# An antibody Fv against a DUF3231 domain-containing protein from Bacillaceae

Target sequence: MCNKNDEKNTISSSELGTLWLTYQEKTLILRVLEYFIAKADDQHAMNIMGGCWQELDHYVMQMEKIFESEGAAIPKGFTKKDVHLEAPKLYDNGFDIMFLRILKEVSCTSYKFNCLKL

Starting Fv: VH: EVQLVQSGAEVKKPGESLKISCKGSGYDFTDGYVGWVRQMPGKGLEWMGDIVPIVLYSTYSEKFKVQVTISADKSISTAYLQWSSLKASDTAMYYCARTRDQDEYNSGKEFAYWGQGTLVTVSS VL: DIVMTQTPLSLSVTPGQPASISCRSSQSSDDIPDFSELHWYLQKPGQSPQLLIYKISNRASGVPDRFSGSGSGTDFTLKISRVEAEDVGVYYCSQRGLYTLTFGQGTKVEIK

Co-folded model of the target and the binder:
């Protein structure tokens, strides 16, 4: 462990690795939401998922600020190029909301989607 | 070259509907946000709301959220601002703007590009 | 919505002299300010607004290095080291939160 008398950086390499994994997970969920919204059947579902997307985009931006403040490179993560939004819908109605609910329950960061009220 | 081209000036009467447009070119329209900004004659800038074109999700200033609708059509790279019933107090310049074209994960939400403005005049 | 307060609202500057504009954001019950999303815009007479400084201190493309931004917490400052005639116009700060964006009232900068 380096002497920190002259440094303001307190994040360990283990903590930075955890942030990296969380960033990958959250950028993945953004891409899933974009596809779900593109294929949604009704406006109410689109509004719920759109709200989730906005909240999550905010947290992704906060993680990027942490990487920058630590002098670390911002990871690539998952981008809009990883998903073909024009592809046909590959799931039955209701799968999208259920998938997001399950992700909420198993996420290692314990992030809660306020927009889902689950 | 990134451009935002707005529809032309409008002269309207109270109670009429109106939809003005903002066409983006020279960039991926689904990248970032498009916002609408009002400037009343001789006054400052007021943020009205944003749309996120990739998910077609709109957010509004509390002041404007029951007064206007913000929408977009991804197939023609165009955002819209519309009123169902104009009032004389809607007389203003209306700008669209988009966020900076960044890598997919590191762009801020600053308005880096602005349209030329659409003057809307509402009078009896 | 977030409330933004600019001071001064008007500034008359001798050419070649420095200028300083302050911007303060306030807490909002209906949004969470992202203090890193503090930006500055210039609207020259008869023109659309243009981005000047983004994320507190980063100059937009083509902006001369005589413009600088700084600040932390709720208090932010735009400085012009030497005002030139082309710098006249109205300067706006903006603060974005999770849901909303608010502009300051604007600071009109004129040359004496």
């Amino acid at each position: 462990m380096c002497n920190k008398n002259d440094e303001k950086n307190t994040i360990s390499s283990s903590e930075l690795g955890t942030l990296w994994l969380t960033y990958q997970e959250k950028t993945l969920i953004l891409r899933v939401l974009e596809y779900f919204i593109a294929k949604a059947d009704d406006q109410h579902a689109m509004n719920i998922m759109g709200g989730c997307w906005q909240e999550l985009d905010h947290y992704v931006m906060q993680m990027e600020k942490i990487f920058e403040s630590e002098g670390a490179a911002i990871p690539k993560g998952f981008t809009k190029k990883d998903v073909h939004l024009e592809a046909p819908k590959l799931y039955d109605n209701g799968f999208d909301i259920m998938f997001l609910r399950i992700l909420k329950e198993v996420s290692c960061t314990s992030y809660k989607f306020n927009c889902l009220k689950l | 070259e990134v451009q935002l081209v707005q529809s032309g000036a409008e002269v309207k009467k109270p109670g009429e509907s109106l939809k003005i447009s903002c066409k983006g070119s020279g960039y991926d329209f689904t990248d970032g946000y498009v916002g609408w900004v009002r400037q009343m004659p001789g006054k400052g800038l007021e943020w009205m709301g944003d749309i996120v074109p990739i998910v077609l999700y709109s957010t509004y200033s509390e002041k404007f959220k029951v007064q206007v609708t913000i929408s977009a059509d991804k197939s023609i790279s165009t955002a819209y601002l519309q009123w169902s019933s104009l009032k004389a107090s809607d007389t203003a310049m209306y700008y669209c703007a988009r966020t900076r074209d960044q890598d997919e994960y590191n762009s801020g939400k600053e308005f880096a590009y602005w349209g030329q403005g659409t003057l809307v005049t509402v009078s009896s | 919505d977030i409330v933004m307060t600019q001071t001064p609202l008007s500034l008359s500057v001798t050419p070649g002299q420095p200028a300083s504009i302050s911007c303060r954001s306030s807490q909002s019950s209906d949004d969470i300010p992202d203090f890193s999303e503090l930006h500055w815009y210039l609207q020259k007479p008869g023109q659309s607004p243009q981005l000047l400084i983004y994320k507190i201190s980063n100059r937009a493309s083509g902006v001369p290095d005589r413009f600088s931004g700084s600040g932390s917490g709720t208090d932010f400052t735009l400085k012009i080291s030497r005002v030139e005639a082309e710098d006249v116009g109205v300067y706006y700060c903006s603060q974005r939160g999770l849901y909303t964006l608010t502009f300051g009232q604007g600071t009109k900068v004129e040359i004496k």

The site was largely helical. In the starting model, heavy-chain loops gathered around target W53 and reached D57 and K80, while the light chain met H58 and K65. Binder residues carry the prefix H: (heavy) or L: (light), target residues carry none, and numbering is sequential along each chain. All structures and effects on binding were computed, not measured.

## Trial 1: H:Y105N/L:E37N

For H:Y105N/L:E37N, the predicted direction of binding was downward. In CDR-H3, a tyrosine lying against K76 became an asparagine against I74. In CDR-L1, L:N37 only grazed M61 and K65. Losing either aromatic surface or an acid near K65 may have been responsible.

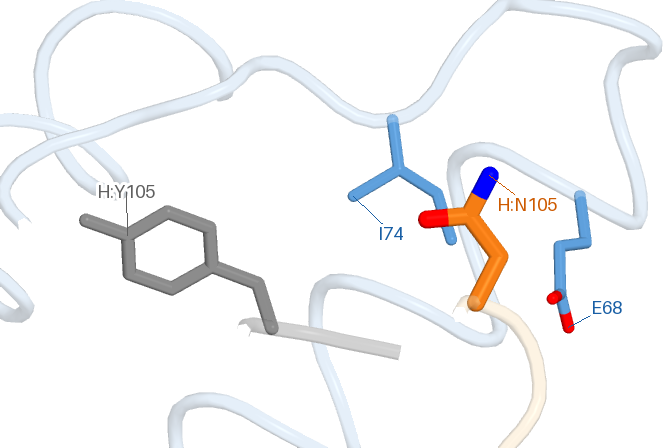
H:Y105N near target E68 and I74, with the old binder laid onto the new pose, the old side chain gray, the new orange and the target blue. Here and below, any dashes link polar atoms that lie close in one sampled model; some don't hold up in repeat predictions, and the text doesn't count them.

## Trial 2: H:E104Y/L:Y99Q

Under H:E104Y/L:Y99Q, predicted affinity held steady. H:Y104 rested on K76 where the glutamate had met T79, and L:Q99 in CDR-L3 remained marginal. A new salt bridge from L:E37 to K65 brought no net benefit.

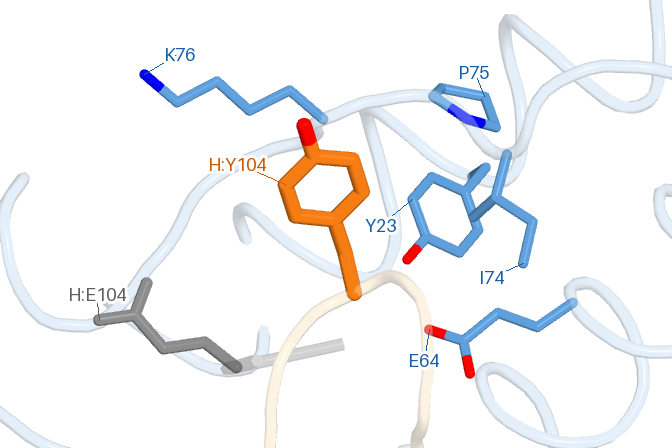
H:E104Y near target I74, P75 and K76, with the old binder laid onto the new pose.

## Trial 3: H:Y33T/H:K109W

With H:Y33T/H:K109W, the target was expected to be held more weakly. H:Y33 in CDR-H1 had packed against W53 and hydrogen-bonded to D57, whereas the shorter threonine did neither. H:W109 in CDR-H3 kept the contact with M61 but could not form the lysine's salt bridge. Depriving D57 of both partners plausibly contributed.

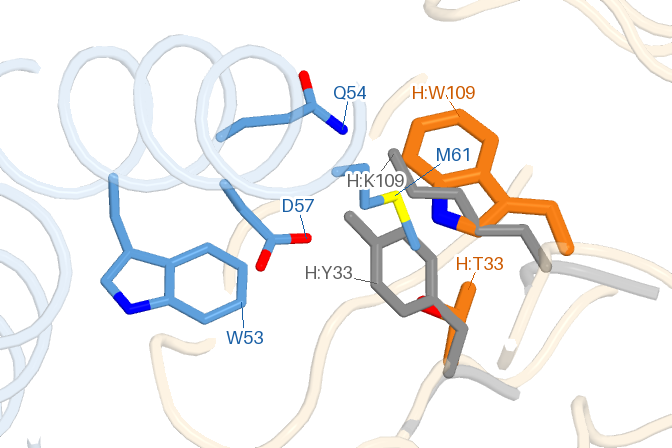
H:Y33T and H:K109W with target W53, D57 and M61.

## Trial 4: H:T30E/L:Y99N

H:T30E/L:Y99N moved computed binding in neither direction. Both positions stayed peripheral, the first near K80 and the second near Q54. The bridge between H:K109 and D57 also disappeared, which suggested that it was dispensable.

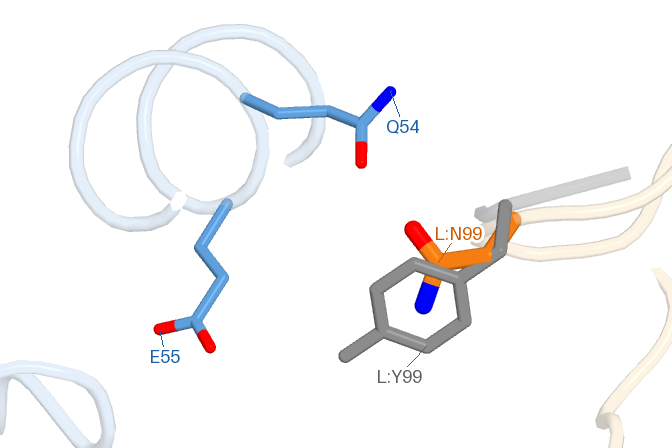
L:Y99N beside target Q54 and E55.

## Trial 5: H:V55Y/H:Y105N

Under H:V55Y/H:Y105N, modelled affinity fell sharply. H:V55 in CDR-H2 had nestled against E34, I37 and W53, where tyrosine may have been too bulky. The variant could not be placed reliably, however, and the CDR-H3 change may have shared the blame.

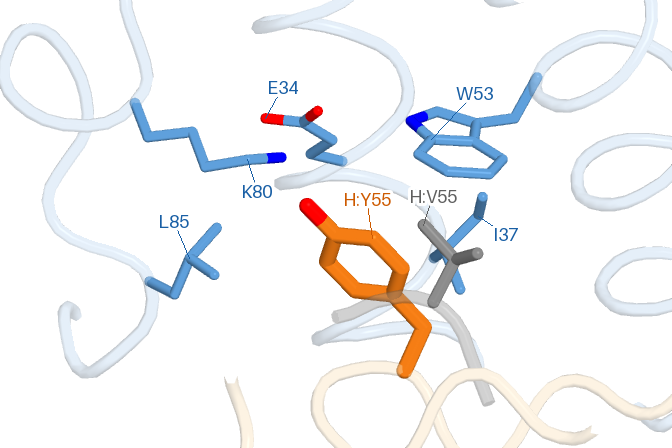
H:V55Y among target E34, I37 and W53.

## Trial 6: H:K109Q/L:S36G

A weaker hold was predicted for H:K109Q/L:S36G. Glutamine removed the charge that had paired with D57, and glycine removed a CDR-L1 side chain at a position hydrogen-bonded to K65. These polar losses offered a possible cause, but the new pose was too uncertain to confirm it.

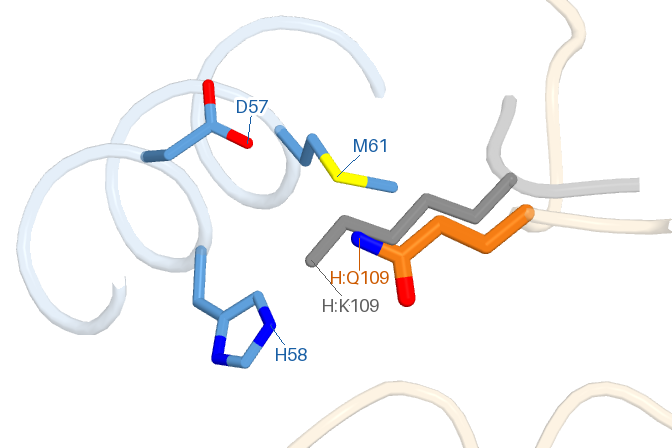
H:K109Q near target D57, H58 and M61.

## Trial 7: H:T59I/H:Y105L

For H:T59I/H:Y105L, predicted binding turned steeply downward. Isoleucine replaced a small polar CDR-H2 residue on the fringe of Q54, and leucine replaced the ring against K76. No dependable pose emerged, so contacts could not explain the size of the loss.

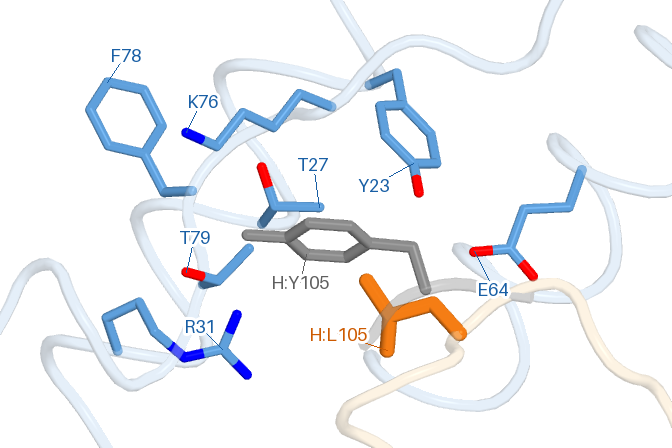
H:Y105L near target E64, K76 and T79.

## Trial 8: H:Y105K/H:G108M

Under H:Y105K/H:G108M, computed affinity stayed about level. The lysine left K76 and merely brushed E64 and I74, while the methionine, replacing a CDR-H3 glycine near M61, found no lasting partner. L:E37 gained a salt bridge to K65, perhaps offsetting the lost packing.

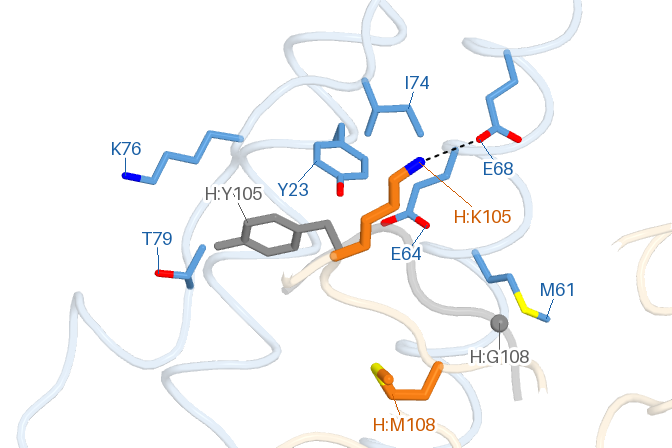
H:Y105K and H:G108M with target M61, E64, I74 and K76.

## Trial 9: H:G108L/L:L98K

With H:G108L/L:L98K, the target was expected to be held about as tightly. Added bulk at H:108 again found no stable contact. L:K98 in CDR-L3 lay against H58 as leucine had, presumably through its aliphatic stem. The starting design remained the running best.

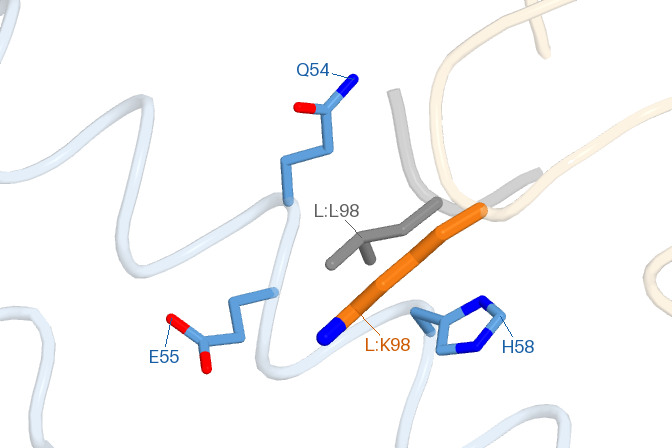
L:L98K beside target Q54, E55 and H58.

## Trial 10: H:V52I/H:D103E

For H:V52I/H:D103E, the predicted direction was upward, and the pair entered the running best. Each change added one carbon while preserving chemical character. H:I52 in CDR-H2 kept the valine's contact with W53 and extended to Q54. H:E103 in CDR-H3 reached T79, where aspartate had lacked a steady partner, and H:D31 gained a salt bridge to K80. Longer reach probably helped, though neither change was tested alone.

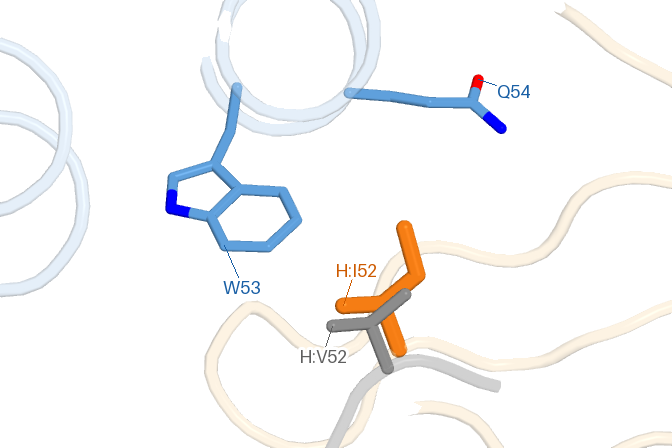
H:V52I against target W53 and Q54.

## Trial 11: H:Y57N/H:K109R

Under H:Y57N/H:K109R, predicted affinity dropped below that of the new running best. The CDR-H2 tyrosine had spanned N47, G50, G51 and Q54, while asparagine only met G50 and hydrogen-bonded to Q54. Arginine preserved the M61 contact, but the pose shifted. Glycines leave a flat patch on a helix, which a ring probably covered better than a small amide.

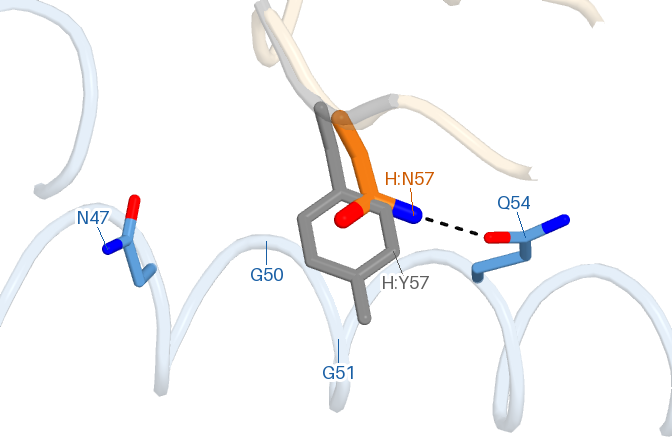
H:Y57N over target N47, G50, G51 and Q54.

## Trial 12: H:I54L/H:K109R

An essentially equal hold was predicted for H:I54L/H:K109R. Leucine in CDR-H2 retained E34 and W53 and added K80, while arginine again lay against M61. The apparent tolerance of H:K109R made H:Y57N the likelier cause of the preceding loss.

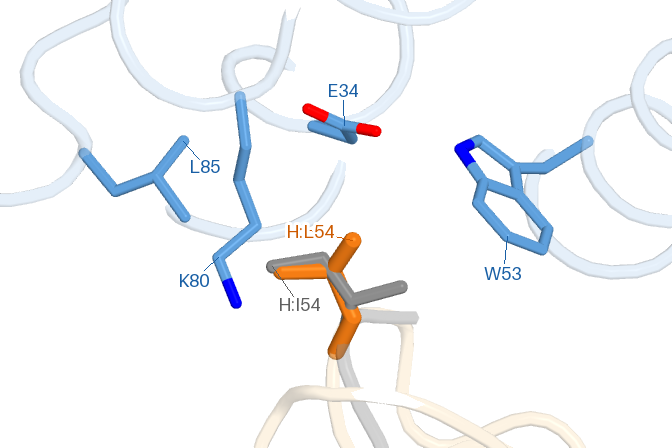
H:I54L among target E34, W53, K80 and L85.

## Trial 13: H:V55I/H:E103D

H:V55I/H:E103D gave no clear movement in computed binding. Isoleucine met E34, I37 and W53 just as valine had. With aspartate restored, the T79 contact and the bridge from H:D31 to K80 vanished. This hinted that H:V52I had mattered more in trial 10, although H:V55I could have masked a loss.

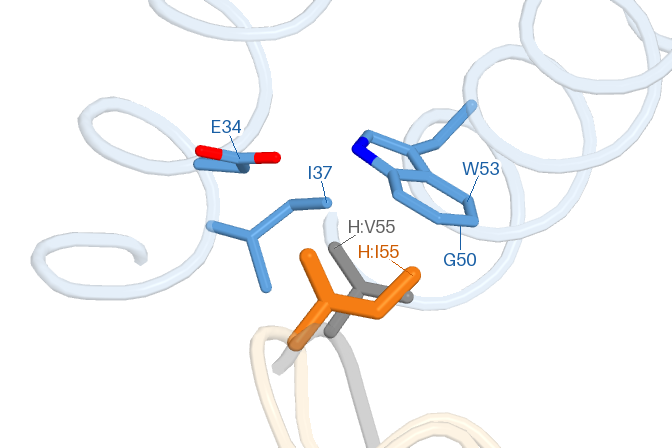
H:V55I among target E34, I37 and W53.

## Trial 14: H:Y57S/L:E37S

Under H:Y57S/L:E37S, modelled affinity went far down. Serines replaced the ring over G50 and G51 and the acid near K65. The variant had no trustworthy pose, and both positions had figured in earlier losses, so either change could have contributed.

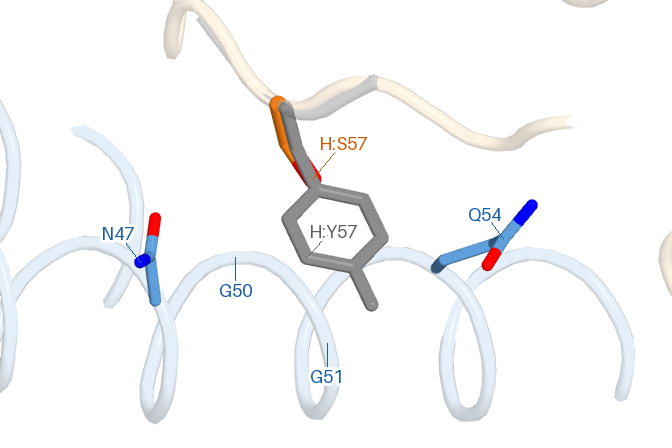
H:Y57S near target G50, G51 and Q54, with the variant laid onto the earlier design's pose.

## Trial 15: H:D28W/H:D31Q

With H:D28W/H:D31Q, the target was expected to be held more loosely. Both CDR-H1 aspartates had formed salt bridges with K80. Tryptophan made no stable contact, glutamine only skimmed the lysine, and H:T30 lost its hydrogen bond to it. New contacts from H:E103 to K80 apparently could not replace the charge pairing.

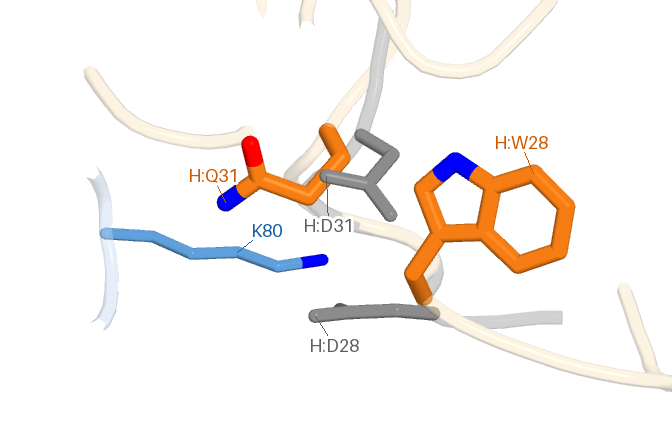
H:D28W and H:D31Q around target K80.

## Trial 16: H:Q102L/H:Y105P

For H:Q102L/H:Y105P, predicted binding moved upward, and both CDR-H3 changes joined the running best. Glutamine had only grazed M61, whereas leucine settled against W53. Proline met E64 and I74, replacing a tyrosine that by then had no steady contact.

The pose shifted: H:R100 engaged D57 and M61, and H:N106 hydrogen-bonded to E68, while H:K109 left M61 and L:S36 lost its hydrogen bond to K65. Nonpolar packing and a stiffer loop may both have helped.

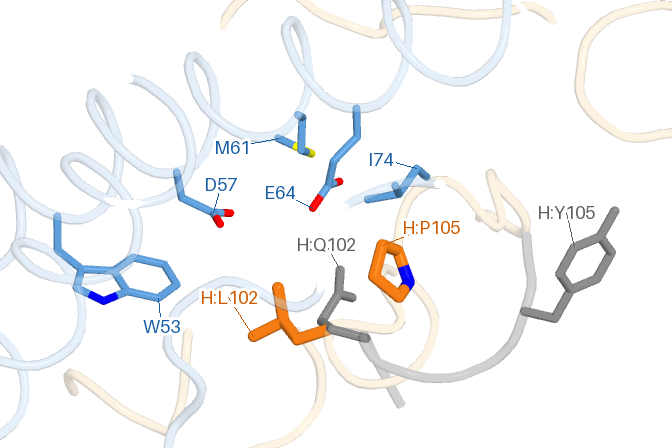
H:Q102L and H:Y105P with target W53, M61, E64 and I74.

## Trial 17: L:S29T/L:F35Y

Under L:S29T/L:F35Y, computed affinity held steady, and neither CDR-L1 change was kept. L:T29, like the serine, had no lasting partner. L:Y35 rested on S69 where phenylalanine had brushed K65, seemingly a minor exchange at the rim.

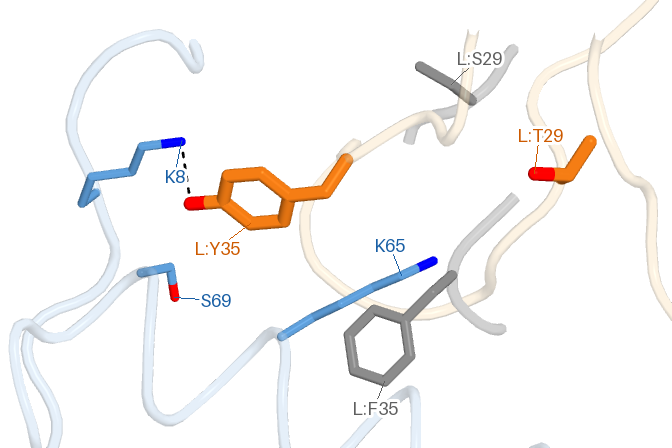
L:S29T and L:F35Y with target K8, K65 and S69, the old binder laid onto the new pose.

## The final design: H:V52I/H:Q102L/H:D103E/H:Y105P

The overall best combined the changes of trials 10 and 16. It was predicted to bind far better than the start, with moderate confidence in its modelled interface.

Final Fv: VH: EVQLVQSGAEVKKPGESLKISCKGSGYDFTDGYVGWVRQMPGKGLEWMGDIIPIVLYSTYSEKFKVQVTISADKSISTAYLQWSSLKASDTAMYYCARTRDLEEPNSGKEFAYWGQGTLVTVSS VL: DIVMTQTPLSLSVTPGQPASISCRSSQSSDDIPDFSELHWYLQKPGQSPQLLIYKISNRASGVPDRFSGSGSGTDFTLKISRVEAEDVGVYYCSQRGLYTLTFGQGTKVEIK

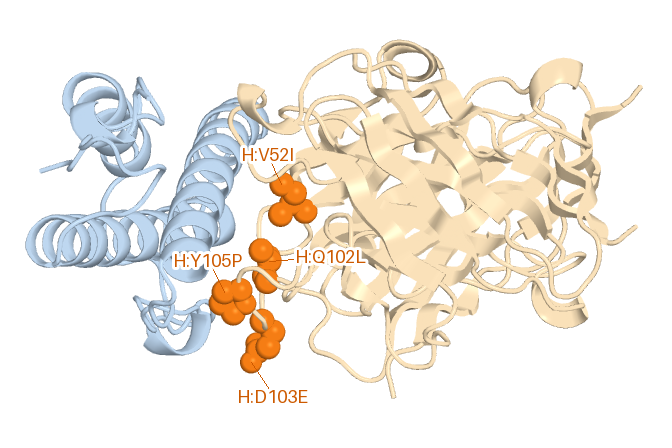
The final complex, with the target pale blue, the binder pale orange and the side chains that differ from the start as orange spheres.

## What the target wanted

The predictions favored a nonpolar cluster around W53, built from aliphatic side chains at H:52, H:54, H:55 and H:102 and a tyrosine at H:33 that also hydrogen-bonded to D57. Beside it, they favored tyrosine at H:57 over G50 and G51, and proline at H:105 against E64 and I74. Complementary charges surrounded this core: H:D28 and H:D31 for K80, H:R100 for D57, L:E37 for K65 and L:K55 for E68.

Designs fared worse in the predictions when they shrank H:Y33 or H:Y57, put a large ring at H:55, or removed the acids facing K80 or K65. Extra bulk at H:108 offered nothing evident. Because every change came paired with another, these preferences for individual positions remained inferences.